The target was the secretion system C-terminal sorting domain-containing protein from Flavobacteriaceae.

Target sequence: MLVLNALQDDNLEFTISPNPASTKLNIRLPKGLQNAQVSIFDVLGKKVYSQELNSLTASIDVSKWNSGVYLVKVSTDNFKQTRRFVKQ

Starting minibinder sequence: MLLEIIERSRRAMKRLSKRYGNEDLEEVMNFIINEYRKYAKDEKEYLKAVAKLFRQYKDALLEYRDDFANYPDDYEELLSLIEEFLKEYERSQ

Predicted starting complex, target first:
């Protein structure tokens, strides 16, 4: 009954929630990631957030951000993933 | 025609990105457009998503016009292509 756990160990994707969001953007990193750089860019490539995370989760206040689409990048030496985020 | 304007806009964004010295400018457009192409059910949904994105780009370019004051030809080329796409898209509706 642990086959699902073994399959979950192969899933190395970060998540963001909610998406779309009005006030908070929550980021959850896959287990085992260390020293992840989180950078968020507006459509003109302006960096609106940049932090190295010490934990697997972050909660970002986005209430003052302009409405629209943003690019969320998470990177380490061995991990790079990008997600589209929509601020309402 | 609309697809051609999108490709011209990506190339214009690349030129502006190089002059502005901001690689992320091009990366953001390319990633989001490619994501829309990957997940859109058909061309109509893809173009609708791009139109929404291009309206956001137009608003941002106008808001931050002063950031591009040293690159007026590349700035105006990109803005003009985005406006051309939006006009053609609205006409096709």
């Amino acid at each position: 009954m642990l086959v699902l756990n073994a399959l979950q160990d192969d899933n190395l994707e970060f998540t963001i929630s909610p998406n779309p969001a009005s006030t908070k953007l929550n980021i959850r990193l896959p287990k085992g990631l260390q020293n992840a750089q989180v950078s968020i860019f507006d459509v003109l490539g302006k960096k609106v957030y940049s932090q190295e995370l010490n934990s697997l989760t972050a909660s970002i206040d986005v209430s003052k951000w302009n409405s629209g689409v943003y690019l969320v990048k998470v990177s380490t030496d061995n991990f790079k993933q990008t997600r589209r985020f929509v601020k309402q | 025609m609309l697809l051609e304007i999108i490709e011209r806009s990506r190339r214009a964004m690349k030129r502006l990105s190089k002059r502005y010295g901001n690689e992320d400018l091009e990366e953001v457009m390319n990633f989001i457009i490619n994501e829309y192409r990957k997940y859109a059910k058909d061309e109509k949904e893809y173009l609708k998503a791009v139109a929404k994105l291009f309206r956001q780009y137009k608003d941002a370019l106008l808001e931050y016009r002063d950031d591009f004051a040293n690159y007026p030809d590349d700035y105006e080329e990109l803005l003009s292509l985005i406006e051309e796409f939006l006009k053609e898209y609205e006409r096709s509706q």

Every structure and binding effect described here was computed rather than measured.

The first design carried E23P, which appeared to improve predicted binding over the starting sequence. Position 23 sat at the beginning of the binder's second helix, and neither glutamate nor proline made a lasting contact with the target. Elsewhere, binder I32 picked up target R84, while binder F31 and F68 let go of target R83 and L44, respectively. Proline often suits the first turn of a helix, so the benefit may have come from steadying the binder itself. This design became the reference.

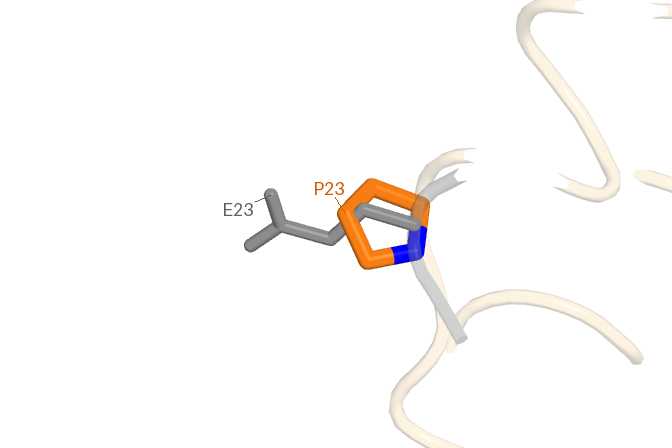
E23P, with the old side chain in gray and the new in orange; target residues, blue in these close-ups, are too distant to be drawn here. The close-ups each come from a single predicted structure, whose polar contacts are dashed; some don't hold up in repeat predictions, and the text doesn't count them.

Weaker binding was computed for F31S with Y36Q, both in helix 2. F31 had lain against target L71 and T82, and serine kept only L71. Glutamine still touched target R84, as the tyrosine had, but binder E35 lost its salt bridge to that arginine. Removing two rings probably left the target's strands less well covered, though neither edit could be blamed alone.

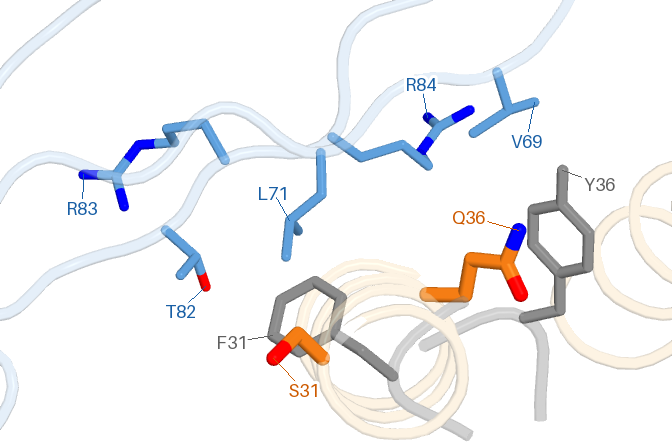
F31S and Y36Q, shown with target V69, L71, T82, R83 and R84.

For Y64H, in helix 3, predicted affinity was essentially unaltered. The tyrosine had rested on target L44 and K46, whereas histidine reached only L44, and binder D24 gained a contact with target G45. The packing against K46 therefore seemed dispensable, at least with a ring still on L44. The reference kept its tyrosine.

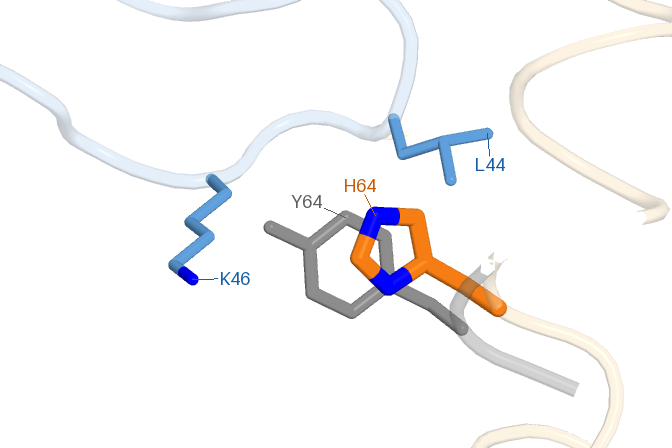
Y64H beside target L44 and K46.

The modelled effect of Y57I together with Y64I, both in helix 3, was strongly detrimental. Y57 had hydrogen-bonded to the backbone of target V43 and covered both V43 and L44; isoleucine retained only the packing on V43. At position 64, isoleucine held target L44 but not K46, which also lost its salt bridge with binder D67. Since histidine had given up the K46 packing harmlessly, position 57 was the likelier cause, although this design could not establish that.

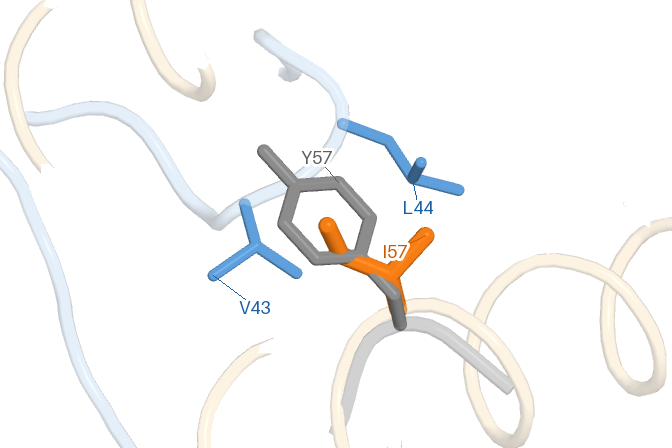
Y57I with target V43 and L44.

Introducing A60V into helix 3 sharply decreased predicted affinity. The alanine had sat directly against target L44, and with valine the binder could no longer be placed reliably on the target. That left no new contacts to inspect, but the simplest reading was steric: a space that fitted a methyl group had no room for a branched side chain.

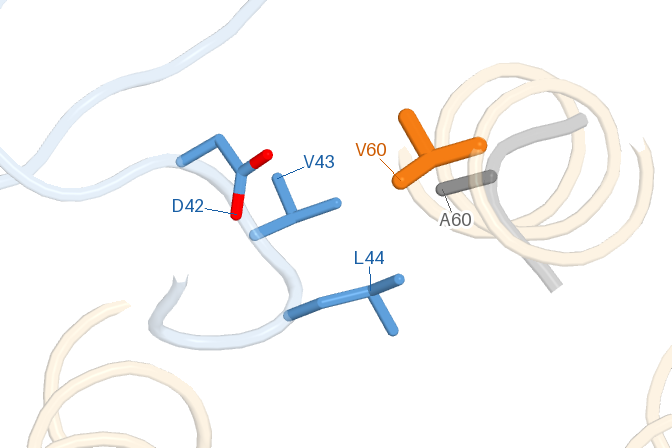
A60V near target D42, V43 and L44.

Following D24G, the target was expected to be bound far less well than by the reference. The aspartate, early in helix 2, had leaned on target F41, while glycine only grazed target G45. A new hydrogen bond from binder N22 to the backbone of target L44 evidently did not compensate. Glycine may have cost twice, by uncovering the target's ring and by loosening the helix.

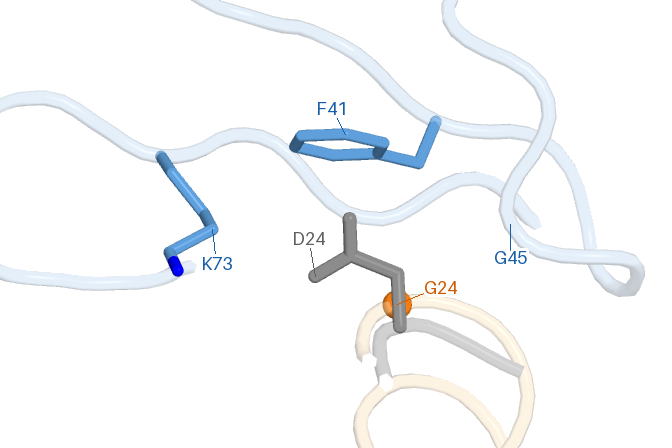
D24G, shown with target F41, G45 and K73.

Pairing V28Y in helix 2 with Y64E in helix 3 appeared to impair predicted binding severely. V28 had nestled against target V43 and L71, and Y64 against target L44 and K46, but this design had no trustworthy bound arrangement. Tyrosine was plausibly too large for the valine's place, and glutamate would have brought a charge next to a leucine. Either could have done the damage.

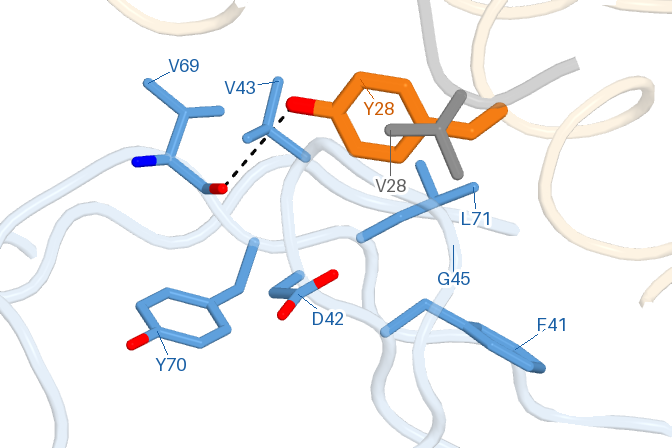
V28Y among target residues including F41, V43, V69 and L71.

The computation gave weaker binding for F31K in helix 2 combined with Y57F in helix 3. Lysine still lay along target L71 and T82, presumably using its aliphatic stem. Phenylalanine preserved the packing on target V43 and L44 but, lacking a hydroxyl, lost the hydrogen bond to the V43 backbone. Neighbouring contacts shifted too, with binder V28 trading target V43 for F41 and binder E27 releasing target K73. The missing hydrogen bond and the missing ring at 31 were both reasonable explanations.

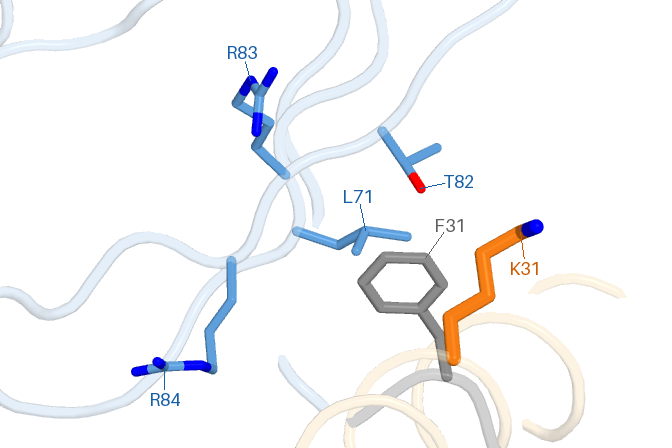
F31K alongside target L71, T82, R83 and R84.

For E27N, in helix 2, predicted affinity was improved. The glutamate had formed a salt bridge with target K73, whereas asparagine made no persistent contact, and the only gain was binder D24 settling against target G45. Exposed salt bridges often contribute little because both partners are well hydrated when apart, but the contacts did not really explain the improvement. This design, carrying E23P and E27N, became the reference.

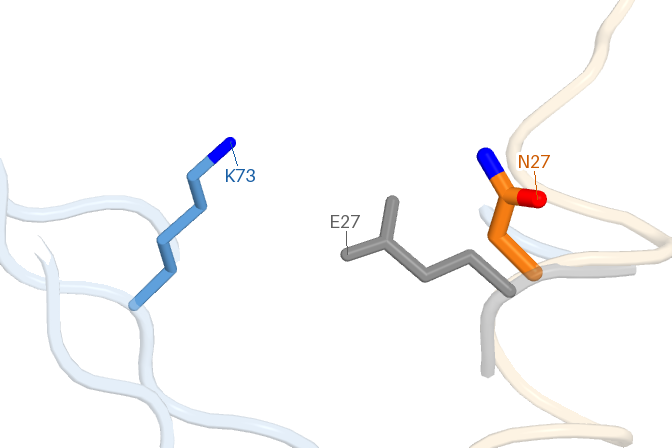
E27N and target K73.

The predicted effect of V28T on binding was highly unfavorable. Threonine has nearly the shape of valine, and it touched the same target residues from helix 2, V43 and L71. The difference was presumably chemical: a hydroxyl replaced a methyl group against a hydrophobic surface, where it would have shed water without gaining a hydrogen bond to the target.

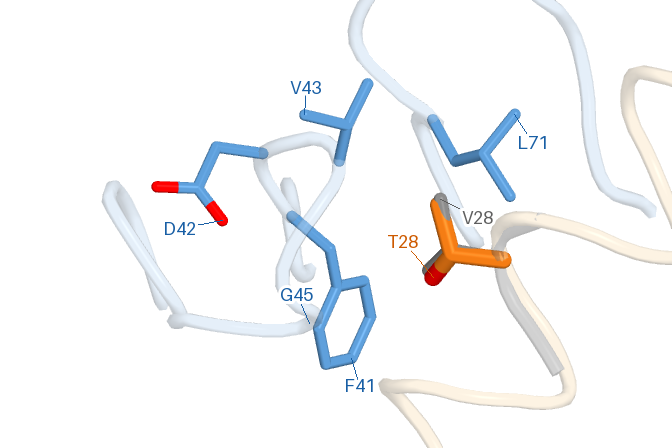
V28T with target F41, D42, V43, G45 and L71.

Putting Y57Q and A60H into helix 3 greatly lowered computed affinity. In the reference, both positions helped enclose target L44, and Y57 also held target V43 through packing and its backbone hydrogen bond. No convincing complex emerged for this design. Histidine probably crowded position 60, as valine seemed to have done, while glutamine removed an aromatic surface, but their shares could not be separated.

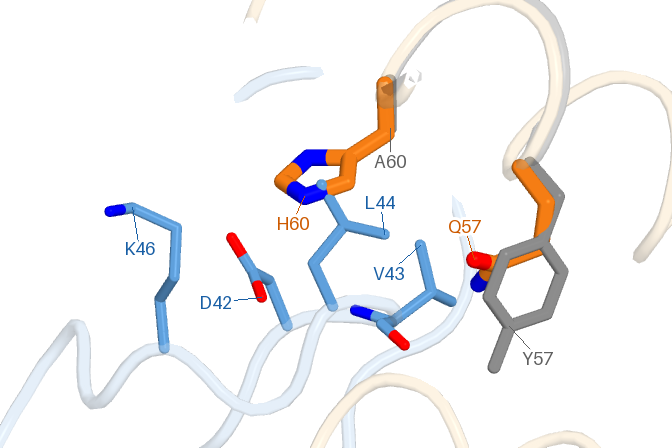
Y57Q and A60H laid onto the earlier design's pose, with target D42, V43, L44 and K46.

After I32W, in helix 2, the binder was predicted to hold the target much more weakly than the reference did. Isoleucine had contacted target V69, L71 and R84, and tryptophan kept these and added Y70. However, binder D24 came away from target F41 and G45, and binder F31 from target T82. The bulky indole seemed to prop the helix off the surface, buying a local contact at its neighbours' expense.

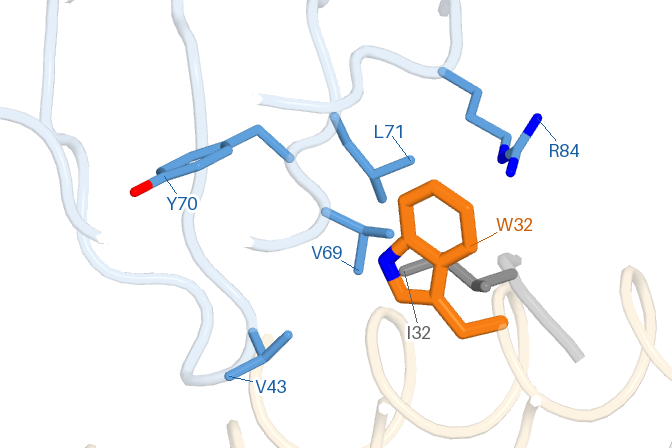
I32W among target V43, V69, Y70, L71 and R84.

F31L in helix 2 with L61Q in helix 3 appeared to weaken modelled binding drastically. F31 had covered target L71 and T82, and L61 had touched target L44; afterwards the binder's position was too uncertain to assign contacts. Designs with serine or lysine at 31 had suffered less, which pointed tentatively to the polar glutamine in the hydrophobic group around target L44.

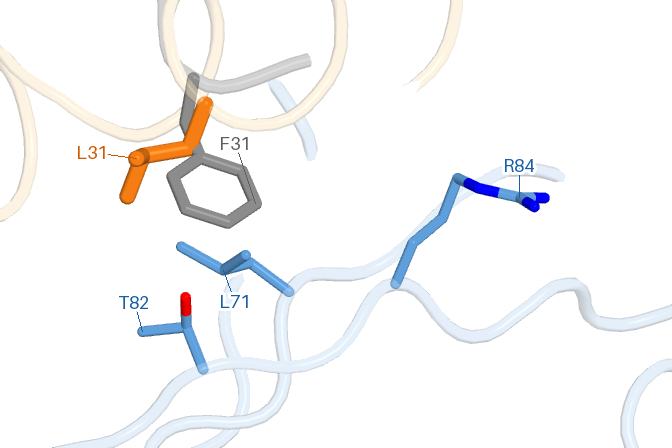
F31L near target L71, T82 and R84.

Tighter binding was computed for S9T in helix 1 with K52P in helix 3. Neither position engaged the target consistently, before or after, so the contacts offered no explanation. An effect on the binder's own fold was possible, but could not be assigned to either edit. Both were carried forward with E23P and E27N as the new reference.

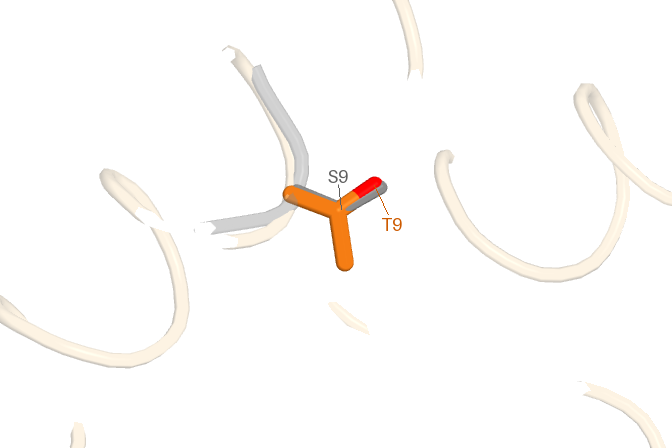
S9T, with no target residue near enough to be drawn.

With E35R, in helix 2, predicted affinity was badly compromised. The glutamate had lain against target R84 and formed a salt bridge with it, and arginine made no stable contact at all. Reversing the charge probably turned attraction into repulsion. Unlike the edit at binder position 27, this one both removed an ion pair and brought like charges together.

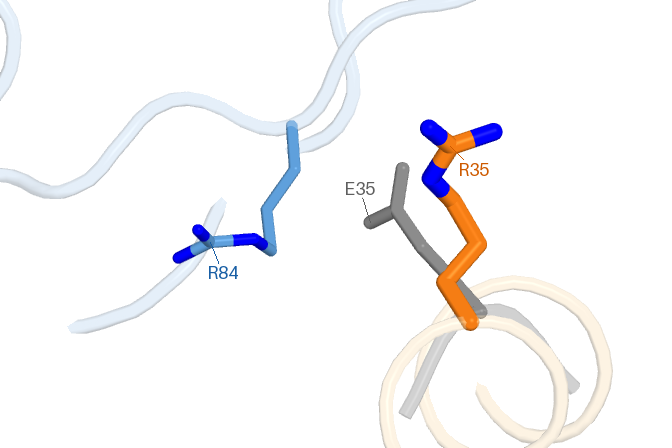
E35R and target R84.

The computed effect of D24E with V28L, both in helix 2, was markedly detrimental. D24 had rested on target F41 and G45, but the longer glutamate left them for a salt bridge with target K73. Leucine kept the valine's partners, target F41, V43 and L71, while binder E63 lost a hydrogen bond to target N66. Lost packing at 24 and extra bulk at 28 were both plausible causes, and the new salt bridge did not rescue the design.

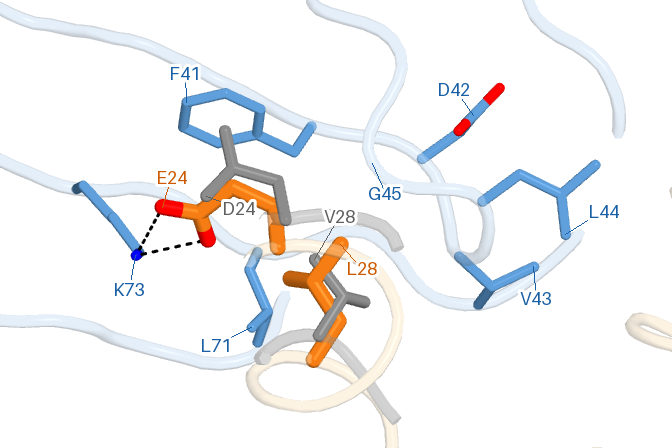
V28L and D24E with target residues including F41, V43, G45, L71 and K73.

Introducing Q56S into helix 3 cut predicted affinity steeply. Serine kept the glutamine's hydrogen bond to the backbone of target V69 and its packing on G68 and V69, but no longer reached target V43. Binder L53 gained a contact with target V69 as binder I32 lost it, and binder D24 left target F41 and G45. The hydrogen bond alone was apparently insufficient, and the glutamine's length may have helped seat both helices.

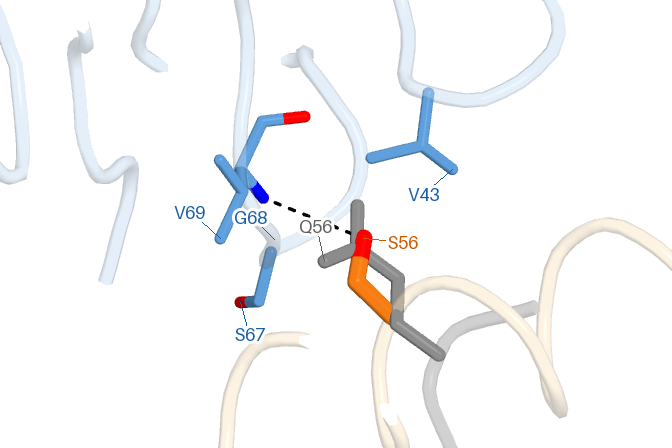
Q56S beside target V43, S67, G68 and V69.

Following Y57I on its own, the target was expected to be bound far more weakly than by the reference. Isoleucine again touched target V43 but gave up both the backbone hydrogen bond and the contact with target L44. This helix 3 edit was thus damaging without Y64I. The milder loss in the design containing Y57F suggested that the ring mattered in its own right, beyond the hydroxyl.

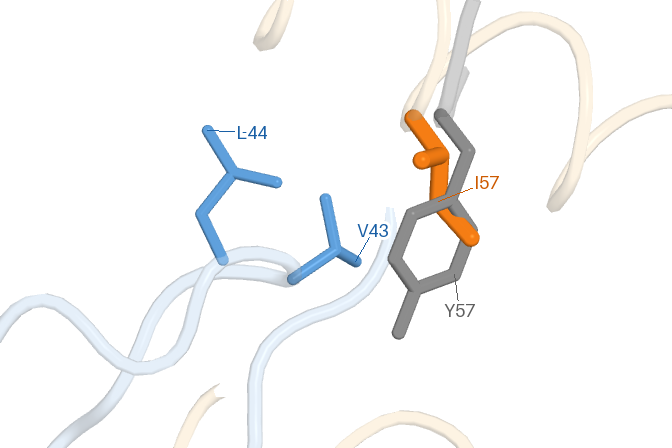
Y57I, shown with target V43 and L44.

The best design overall carried S9T, E23P, E27N and K52P. It was predicted to bind far better than the starting minibinder, with a confidently modelled interface.

Its sequence was: MLLEIIERTRRAMKRLSKRYGNPDLENVMNFIINEYRKYAKDEKEYLKAVAPLFRQYKDALLEYRDDFANYPDDYEELLSLIEEFLKEYERSQ

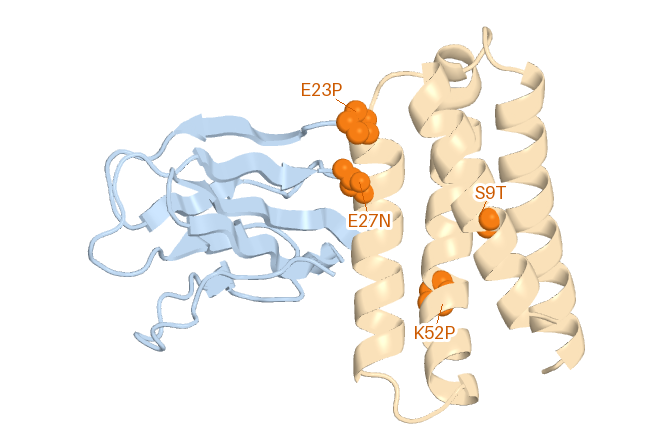
The whole final complex, with the target in pale blue, the binder in pale orange and the side chains that differ from the start as orange spheres.

None of the retained substitutions touched the target steadily, so the predictions favored preserving the contact face of helices 2 and 3 and making changes around it. On helix 2, that meant a compact, nonpolar V28 against target F41, V43 and L71, a moderately sized I32 on target V69 and L71, and probably an aromatic F31 over target L71 and T82. These were flanked by binder D24, resting on target F41 and G45, and an acidic E35 facing target R84.

On helix 3, the predictions favored a long, polar Q56 and an aromatic Y57, each combining packing with a hydrogen bond to the target's backbone. Target L44 was best accommodated by a small residue at binder position 60 and probably a hydrophobic one at 61, while position 64 accepted histidine as well as tyrosine. A salt bridge to target K73 was unnecessary. What the predictions disfavored was added bulk at binder positions 32 and 60, and probably 28; polarity at 28; glycine at 24; shorter side chains at 56 and 57; and a positive charge opposite target R84.